A seminar walk through a minibinder interface, one design at a time

Our target is the Elongation factor G-binding protein C-terminal treble-clef zinc-finger domain-containing protein from Nocardiaceae, and our binder is an 80-residue minibinder.

Target sequence: MRHPTKTEIMSSLVNSSRNKAKSMSFPNNFDEVQWSDRDFYGWIDPRASHRAYLVTDHRSELVAVEFRVAAVDPIRTRGVMCNLCRSMRRSGEAALFTAQKAGPAGKAANSVGTYICVDFDCSLYVRNAKPLSDPQPERSLLSETRIENLRRRLDGFLTRIVGASSAGR

Starting binder sequence: DSALRELAEIFLTFIRQFRETGDDLEDYLETFRAYARQRFGIDFRRLGRSSAQAFLRLIRRINPSFRKSKDRAIFRRLLA

Structure prediction before any mutation:
């Protein structure tokens, strides 16, 4: 995806108020992010470990989402699967991220959640640009197919947050 | 047998994730089936009746609450 500025990201939040957007913290390495190899970028707020953000192009528009990060019970978790990239992860390497729905549905406490790699490197995993421990269930698929699956799952998840169409389709 | 126990624990983790998120159940089940094939050579869609019952008993030993009609429906879908 193209490289957004911090100001563009703050203005693109779909499920948070403008005042809350001003409290966003960015990671120290934000300026070093390689956006060209990513379908999305995300981070846990360095000043508030229970908050996280995800930024992507959704239907040709920059969209940012605020999440709450659920606490992980490391004693009870044997394995976890990232929903977006379908990577098998060890305990603590993926977590439940929940997002309040945009608009009036969000004011009725409607939220959606899914499991995401806590490093947010899903785009690198599906491109084989960052290693994962074997076995992985999608290893036999072509990288192009794994990328398409990632984008489809991300689009489906974002659609649950913002709706199928802003024009009422 | 240790393969089946690992699979049972992973299956229960995936079912918990599905229940927490409302993500696509069939997509989850297909990911689990692929994992079992790749890691252990086990094909749940060709599992014999006695092996399926043994796996269900193991699931229920790990989580005794896995006995509601919705749980049985998910187990049947895994084998379909």
């Amino acid at each position: 995806m193209r490289h957004p500025t911090k100001t563009e990201i703050m203005s693109s939040l779909v499920n948070s108020s403008r005042n809350k957007a001003k409290s966003m913290s960015f990671p120290n390495n934000f300026d070093e992010v390689q956006w060209s190899d990513r379908d999305f970028y995300g981070w846990i707020d360095p000043r508030a470990s229970h908050r996280a953000y995800l930024v992507t192009d959704h239907r040709s528009e920059l969209v940012a989402v605020e999440f709450r990060v659920a606490a992980v019970d490391p004693i009870r978790t044997r394995g976890v699967m990232c929903n977006l990239c379908r990577s098998m992860r060890r305990s603590g390497e993926a977590a439940l991220f929940t997002a309040q729905k945009a608009g009036p549905a969000g004011k009725a406490a409607n939220s959606v959640g899914t499991y995401i790699c806590v490093d947010f490197d899903c785009s690198l995993y599906v491109r084989n640009a960052k290693p994962l421990s074997d076995p992985q269930p999608e290893r036999s698929l072509l990288s192009e197919t794994r990328i398409e699956n990632l984008r489809r799952r991300l689009d489906g998840f974002l659609t649950r947050i913002v709706g199928a169409s802003s024009a009422g389709r | 047998d240790s393969a089946l126990r690992e699979l049972a624990e992973i299956f229960l983790t995936f079912i918990r994730q599905f229940r927490e998120t409302g993500d696509d159940l069939e997509d989850y089940l297909e990911t689990f089936r692929a994992y079992a094939r790749q890691r252990f050579g086990i094909d749940f869609r060709r599992l014999g009746r006695s092996s399926a019952q043994a796996f269900l008993r193991l699931i229920r030993r790990i989580n005794p609450s896995f006995r509601k009609s919705k749980d049985r429906a998910i187990f049947r879908r895994l084998l379909a």

Every structure and every effect I describe comes from a computer model, and none has been tested in the laboratory.

The starting design is our first incumbent, and the first design carries three mutations to it: F14K, Q17L and Q38R. In the incumbent, Phe14 on helix 1 sits against the target's Met81 and Met88. Gln17, one turn along, uses its side chain to hydrogen-bond the backbone of the target's Met81 and also rests on Tyr115. Gln38, on helix 2, lies against the target's Pro135 and Gln136 and hydrogen-bonds the backbone of Gln136. With all three changed, the modelled interaction gets much weaker, and the incumbent stays. The model no longer settles on one placement, so there are no new contacts to read. One likely contributor is Lys14, which puts a charge where an aromatic ring had met two methionines.

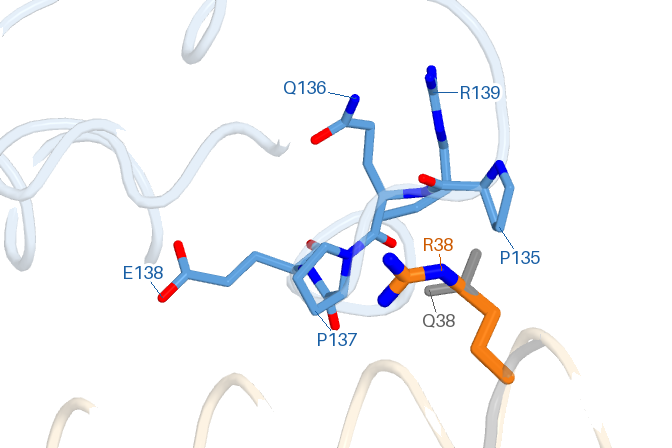
Close-up of Q38R laid onto the earlier design's pose, with the old side chain in gray, the new one in orange and the target's Pro135, Gln136, Pro137, Glu138 and Arg139 in blue. The close-ups each come from a single predicted structure, whose polar contacts are dashed; a bond that most other predictions lack is treated as absent in the text.

Next come E20K, D23A and R39Q. Binder Glu20, on helix 1, hydrogen-bonds the target's Tyr115. Asp23, in the loop between the helices, hydrogen-bonds the target's Thr114 and forms a salt bridge with Arg160. Arg39, on helix 2, lies along the target's Pro135. Here the modelled interaction gets weaker, and the incumbent holds. Lys20 only grazes Tyr115, Ala23 has no lasting contact, and Gln39 still rests on Pro135. Binder Tyr28 picks up a hydrogen bond to the target's Asn83, but that does not rescue the design. The lost polar contacts at 20 and 23 probably matter, though we cannot weigh one against the other.

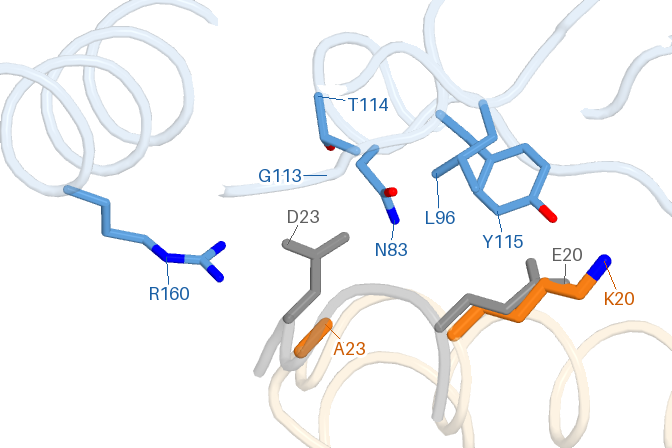
Close-up of D23A and E20K, with the target's Asn83, Leu96, Gly113, Thr114, Tyr115 and Arg160.

Now T13K, D27N and Y35K. Thr13 makes only slight contact with the target's Gly79. Asp27, on helix 2, forms salt bridges with the target's Arg86 and Arg153. Tyr35, two turns further on, sits against the target's Met88 and Pro137. What happens? The modelled interaction becomes much weaker, the placement is uncertain, and we keep the incumbent. Asn27 is close to aspartate in size but carries no charge, so it cannot form salt bridges with those arginines. That is a plausible part of the loss, not a proven one.

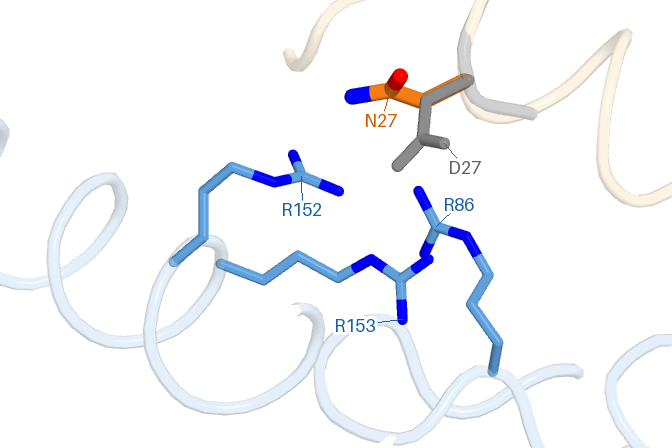
Close-up of D27N laid onto the earlier design's pose, with the target's Arg86, Arg152 and Arg153.

The next design pairs Q17V with A34G. Gln17 we have met: a side-chain hydrogen bond to the backbone of the target's Met81, plus contact with Tyr115. Ala34, on helix 2, just meets the target's Pro137. The result is a weaker modelled interaction, so the incumbent remains. Val17 still touches Tyr115, and Gly34 still just meets Pro137. Nearby, binder Thr21 loses its contact with the target's Gly113 and Tyr115. Valine has no polar group in its side chain, so the hydrogen bond to Met81 goes, which likely hurts.

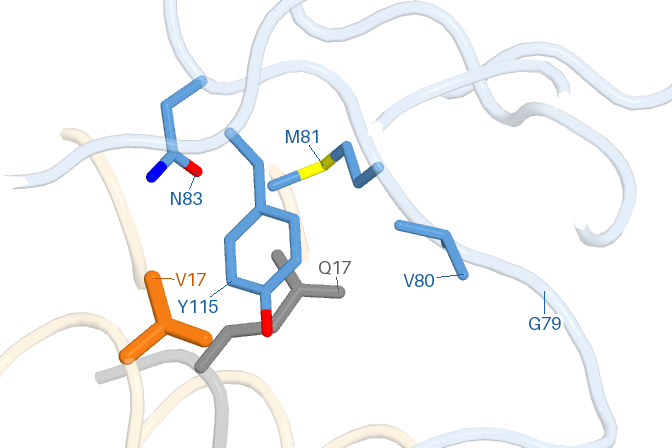
Close-up of Q17V, with the target's Gly79, Val80, Met81, Asn83 and Tyr115.

Q38A and R39K come together next, both on helix 2. Gln38 touches the target's Pro135 and Gln136 and hydrogen-bonds the backbone of Gln136, while Arg39 lies on Pro135. This time the modelled interaction is about as strong as before, and the incumbent is kept. Ala38 gives up the side-chain contacts, but its backbone now hydrogen-bonds the target's Arg139. Lys39 stays on Pro135, as a similar long, positively charged side chain might be expected to do.

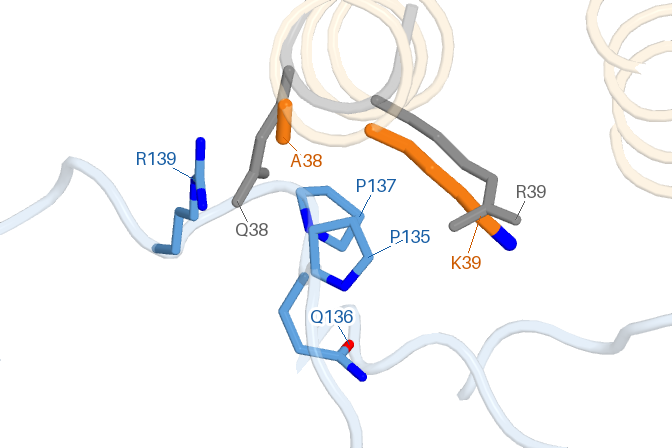
Close-up of Q38A and R39K, with the target's Pro135, Gln136, Pro137 and Arg139.

Then E9Q, E20R and R39L. Binder Glu9, near the start of the helix 1 contact, forms a salt bridge with the target's Arg78. Glu20 hydrogen-bonds Tyr115, and Arg39 covers Pro135. Together these mutations leave the modelled interaction much weaker, with no placement the model trusts, and the incumbent stands. Gln9 is neutral and cannot pair with Arg78 by charge, which may be part of the problem.

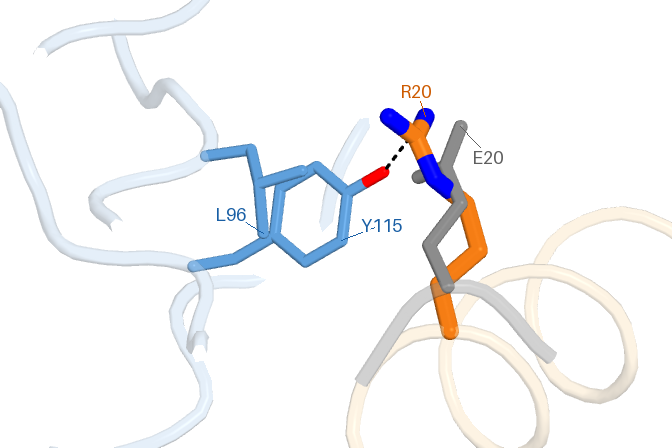
Close-up of E20R, with the target's Leu96 and Tyr115.

D23N, Y35K and R39M follow. In the incumbent, Asp23 reaches the target's Thr114 and Arg160, Tyr35 sits on Met88 and Pro137, and Arg39 rests on Pro135. We see the modelled interaction weaken, and no replacement of the incumbent. Asn23 turns to the target's Asn83, Lys35 keeps Met88 and gains a salt bridge with Asp134, and Met39 loses steady contact. Binder Gln38 also lets go of Pro135 and Gln136. So Lys35 finds a partner, yet the design still loses; the missing charge pair between position 23 and Arg160 is one possible cause.

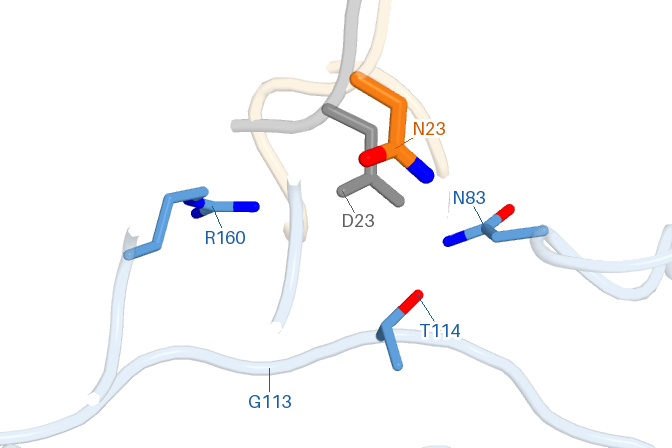
Close-up of D23N, with the target's Asn83, Gly113, Thr114 and Arg160.

Consider Q17W with Y28E. Gln17 holds the backbone of the target's Met81 and touches Tyr115, and Tyr28, on helix 2, lies against Met81. The modelled interaction gets much weaker, leaving the incumbent in place, and the binder sits differently on the target. Trp17 now contacts Met81, Asn83, Arg86 and Arg153, while Glu28 forms a salt bridge with Arg86. More contacts at one position do not mean a better interface. Tryptophan is far larger than glutamine, and that bulk may be what shifts the binder.

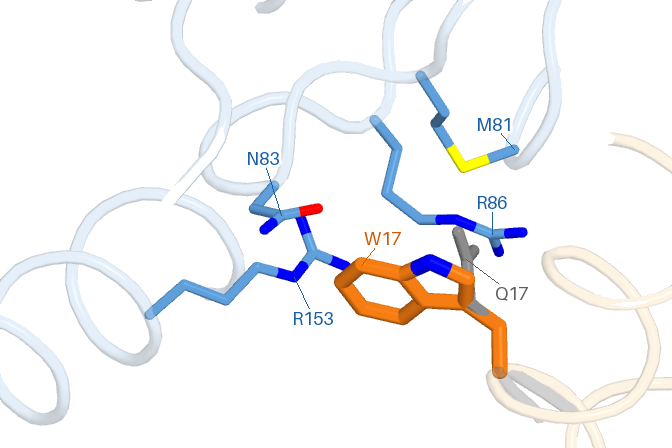
Close-up of Q17W, with the old binder laid onto the new pose and the target's Met81, Asn83, Arg86 and Arg153.

D23K and D27N take us back to two acidic residues. Asp23 pairs with the target's Arg160 and hydrogen-bonds Thr114; Asp27 pairs with Arg86 and Arg153. Much weaker again is the modelled interaction, and the incumbent survives. Lys23 lies beside Arg160, positive against positive. Asn27 still touches Arg86 but has no salt bridge, and binder Thr31 loses its contacts with Arg86. Removing negative charge from an arginine-rich surface is the likely reason, with the two positions' shares unknown.

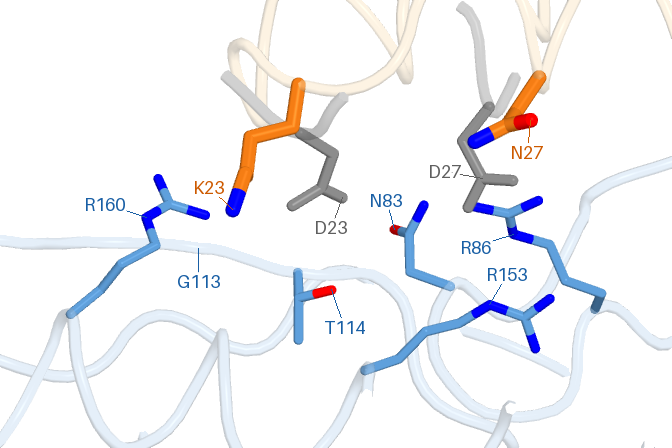
Close-up of D23K and D27N, with the target's Asn83, Arg86, Gly113, Thr114, Arg153 and Arg160.

Two tryptophans now, Q17W and E20W, on the same face of helix 1. Gln17 hydrogen-bonds the backbone of Met81, and Glu20 hydrogen-bonds the target's Tyr115. The modelled interaction is much weaker, no placement is reliable, and we stay with the incumbent. Two large aromatic rings probably crowd a place where mid-sized polar side chains had fitted.

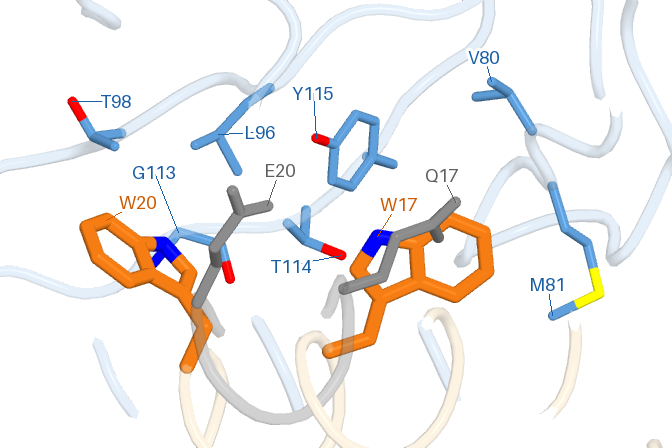
Close-up of Q17W and E20W, with the target's Val80, Met81, Leu96, Thr98, Gly113, Thr114 and Tyr115.

The next design has D27N, Y28I and Y35E, all on helix 2. Asp27 pairs with the target's Arg86 and Arg153, Tyr28 lies on Met81, and Tyr35 sits on Met88 and Pro137. Once more the modelled interaction gets much weaker, without a dependable placement, and the incumbent is unchanged. Asn27 again lacks the charge to pair with those arginines, but its two companions may matter as much.

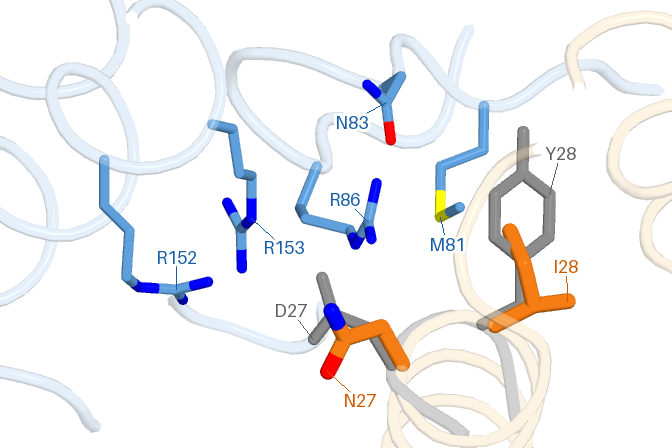
Close-up of D27N and Y28I laid onto the earlier design's pose, with the target's Met81, Asn83, Arg86, Arg152 and Arg153.

I10Q and Q38A are next. Ile10, on helix 1, only brushes the target's Met88. Gln38 touches Pro135 and Gln136 and hydrogen-bonds the backbone of Gln136. The modelled interaction gets stronger, and this design becomes the incumbent. Gln10's side chain hydrogen-bonds the backbone of the target's Gly79 and also meets Met88. Ala38 hydrogen-bonds Arg139 through its backbone. Binder Glu20 gains a salt bridge with the target's Arg76, while Asp23 loses Thr114 and Arg160. Q38A made no clear difference earlier alongside R39K, which hints that polar Gln10 helps, without proving it.

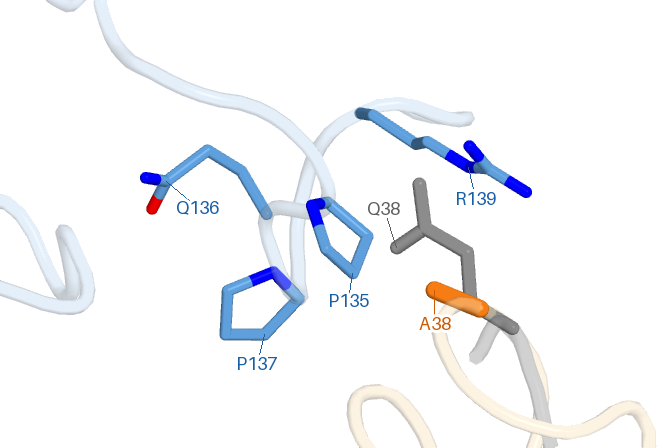
Close-up of Q38A, with the target's Pro135, Gln136, Pro137 and Arg139.

On this new incumbent we try R16Q and A38G. Arg16, on helix 1, lies against the target's Arg76 and hydrogen-bonds its backbone, although the two like charges are close. Ala38 touches Arg139 and hydrogen-bonds it through its backbone. The modelled interaction gets weaker, so the incumbent stays. Gln16 hardly meets Arg76; Gly38 keeps its backbone hydrogen bond. Glutamine is shorter than arginine, and the lost reach may cost more than the eased repulsion gives back.

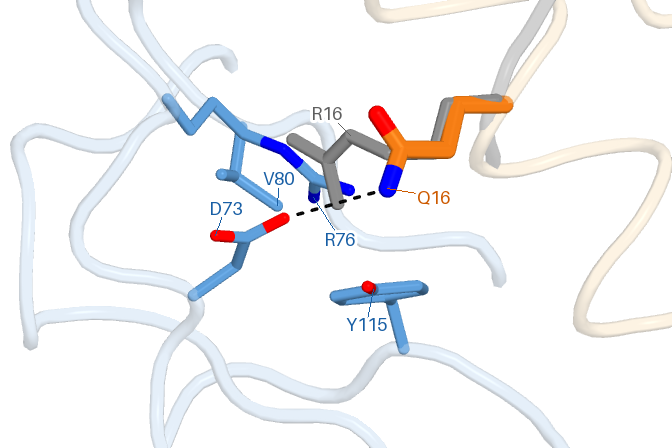
Close-up of R16Q, with the target's Asp73, Arg76, Val80 and Tyr115.

Q17I, Y28F and T31I come as a trio. Gln17 hydrogen-bonds the backbone of Met81 and touches the target's Val80 and Tyr115. Tyr28 hydrogen-bonds Asn83 and lies on Met81 and Arg86. Thr31, on helix 2, touches Met81, Arg86 and Pro137. A much weaker modelled interaction results, the placement is lost, and the incumbent carries on. Ile17, like valine and leucine before it, cannot make the side-chain hydrogen bond, a likely contributor.

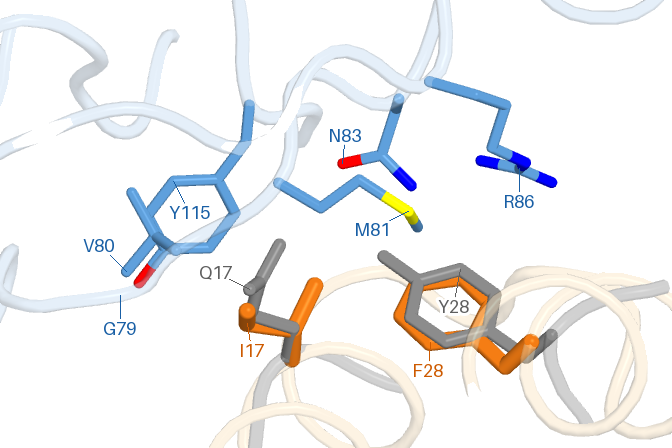
Close-up of Q17I and Y28F laid onto the earlier design's pose, with the target's Gly79, Val80, Met81, Asn83, Arg86 and Tyr115.

G22Q, T31S and R39K follow. Gly22, in the loop, has slight contact with the target's Arg160; Thr31 touches Met81, Arg86 and Pro137; Arg39 rests on Pro135. The modelled interaction gets stronger, and we have a new incumbent. Ser31 hydrogen-bonds Arg86 and keeps Met81 but leaves Pro137. Gln22 meets Arg160 only lightly, and Lys39 holds Pro135. Serine keeps threonine's hydroxyl with less bulk, which may help, but the three mutations cannot be separated.

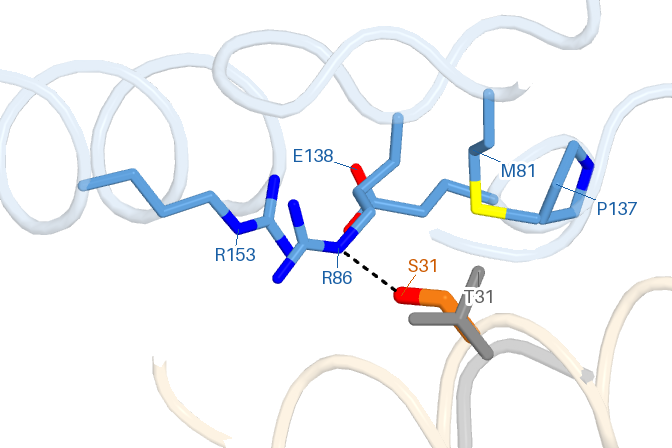
Close-up of T31S, with the target's Met81, Arg86, Pro137, Glu138 and Arg153.

Now E20D, Q22N and D23N. Glu20 touches the target's Leu96 and Tyr115 and hydrogen-bonds Tyr115, Gln22 lightly meets Arg160, and Asp23 hydrogen-bonds Asn83. These are conservative swaps, yet the modelled interaction gets weaker and the incumbent keeps its place. All three new residues repeat the old contacts, and binder Gln10 even regains Met88. The contacts do not explain this loss.

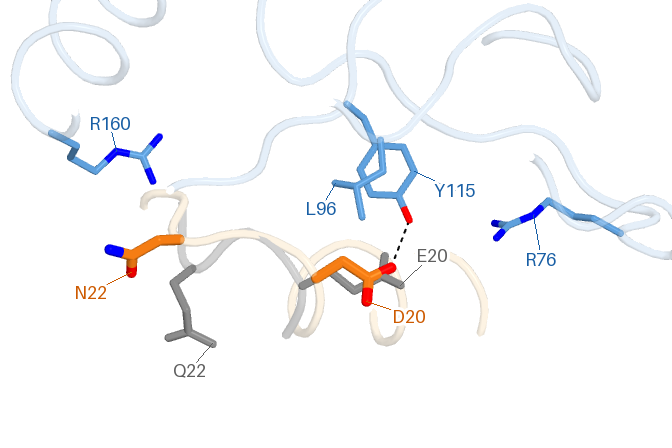
Close-up of E20D and Q22N, with the target's Arg76, Leu96, Tyr115 and Arg160.

Then E6D and Y28Q. Glu6, early in helix 1, has no lasting contact with the target, while Tyr28 touches Asn83 and hydrogen-bonds it. The modelled interaction gets stronger, and the design takes over as incumbent. Asp6 forms a salt bridge with the target's Arg78, and Gln10 now touches Arg78 and Met88. Gln28 has only light contact with Asn83 and Arg86. The new charge pair at Arg78 may outweigh what position 28 gives up, though the two mutations were not tested apart.

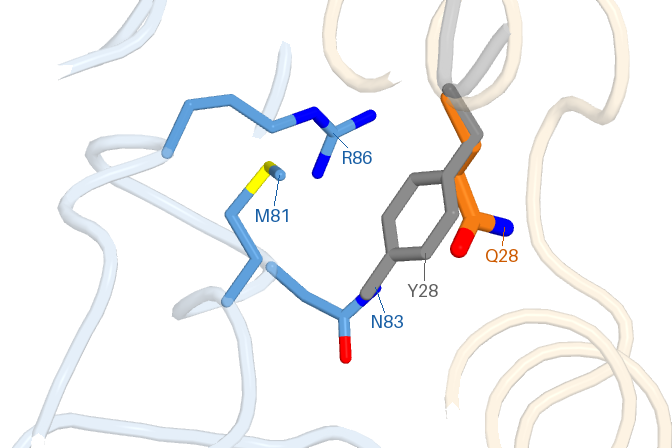
Close-up of Y28Q, with the target's Met81, Asn83 and Arg86.

That last design is the overall best, and its modelled interaction is much stronger than the starting design's. It carries E6D, I10Q, G22Q, Y28Q, T31S, Q38A and R39K.

Final binder sequence: DSALRDLAEQFLTFIRQFRETQDDLEDQLESFRAYARAKFGIDFRRLGRSSAQAFLRLIRRINPSFRKSKDRAIFRRLLA

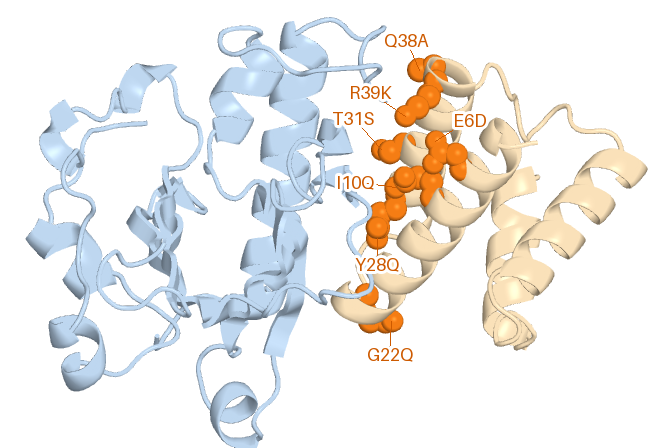
The whole final complex, with the target in pale blue, the binder in pale orange and the side chains that differ from the start as orange spheres.

So what does this target want from a binder? Its contact surface is rich in arginine, and the predictions favor acidic side chains facing it: Asp6 and Glu9 toward Arg78, and Asp27 toward Arg86, Arg152 and Arg153. Asparagine at 27 appears in three designs, all much weaker, though never alone. At 23, every replacement of aspartate also sits in a losing design, but its contacts change along the way, so its role is less clear.

On helix 1, the predictions favor glutamine at 17, where leucine, valine, isoleucine and tryptophan all accompany losses. They favor glutamate at 20, near Tyr115, and glutamine at 10, near Gly79. Arg16 seems worth keeping despite its closeness to the target's Arg76. Phe14 appears to suit the methionines, on the evidence of a single combined design.

On helix 2, an aromatic residue at 35 is favored against Met81, Met88 and Pro137; lysine and glutamate there appear only in weaker designs. A small hydroxyl residue suits 31, alanine does well at 38, and lysine or arginine can lie on Pro135 from 39. Position 28 can apparently give up its tyrosine for glutamine, at least alongside E6D.

What to avoid, then, is positive charge beside the target's arginines without a compensating contact, greasy or oversized side chains at 17, and loss of the acidic residue at 27. Most of these mutations came in groups, so treat each lesson as a lead to test one change at a time.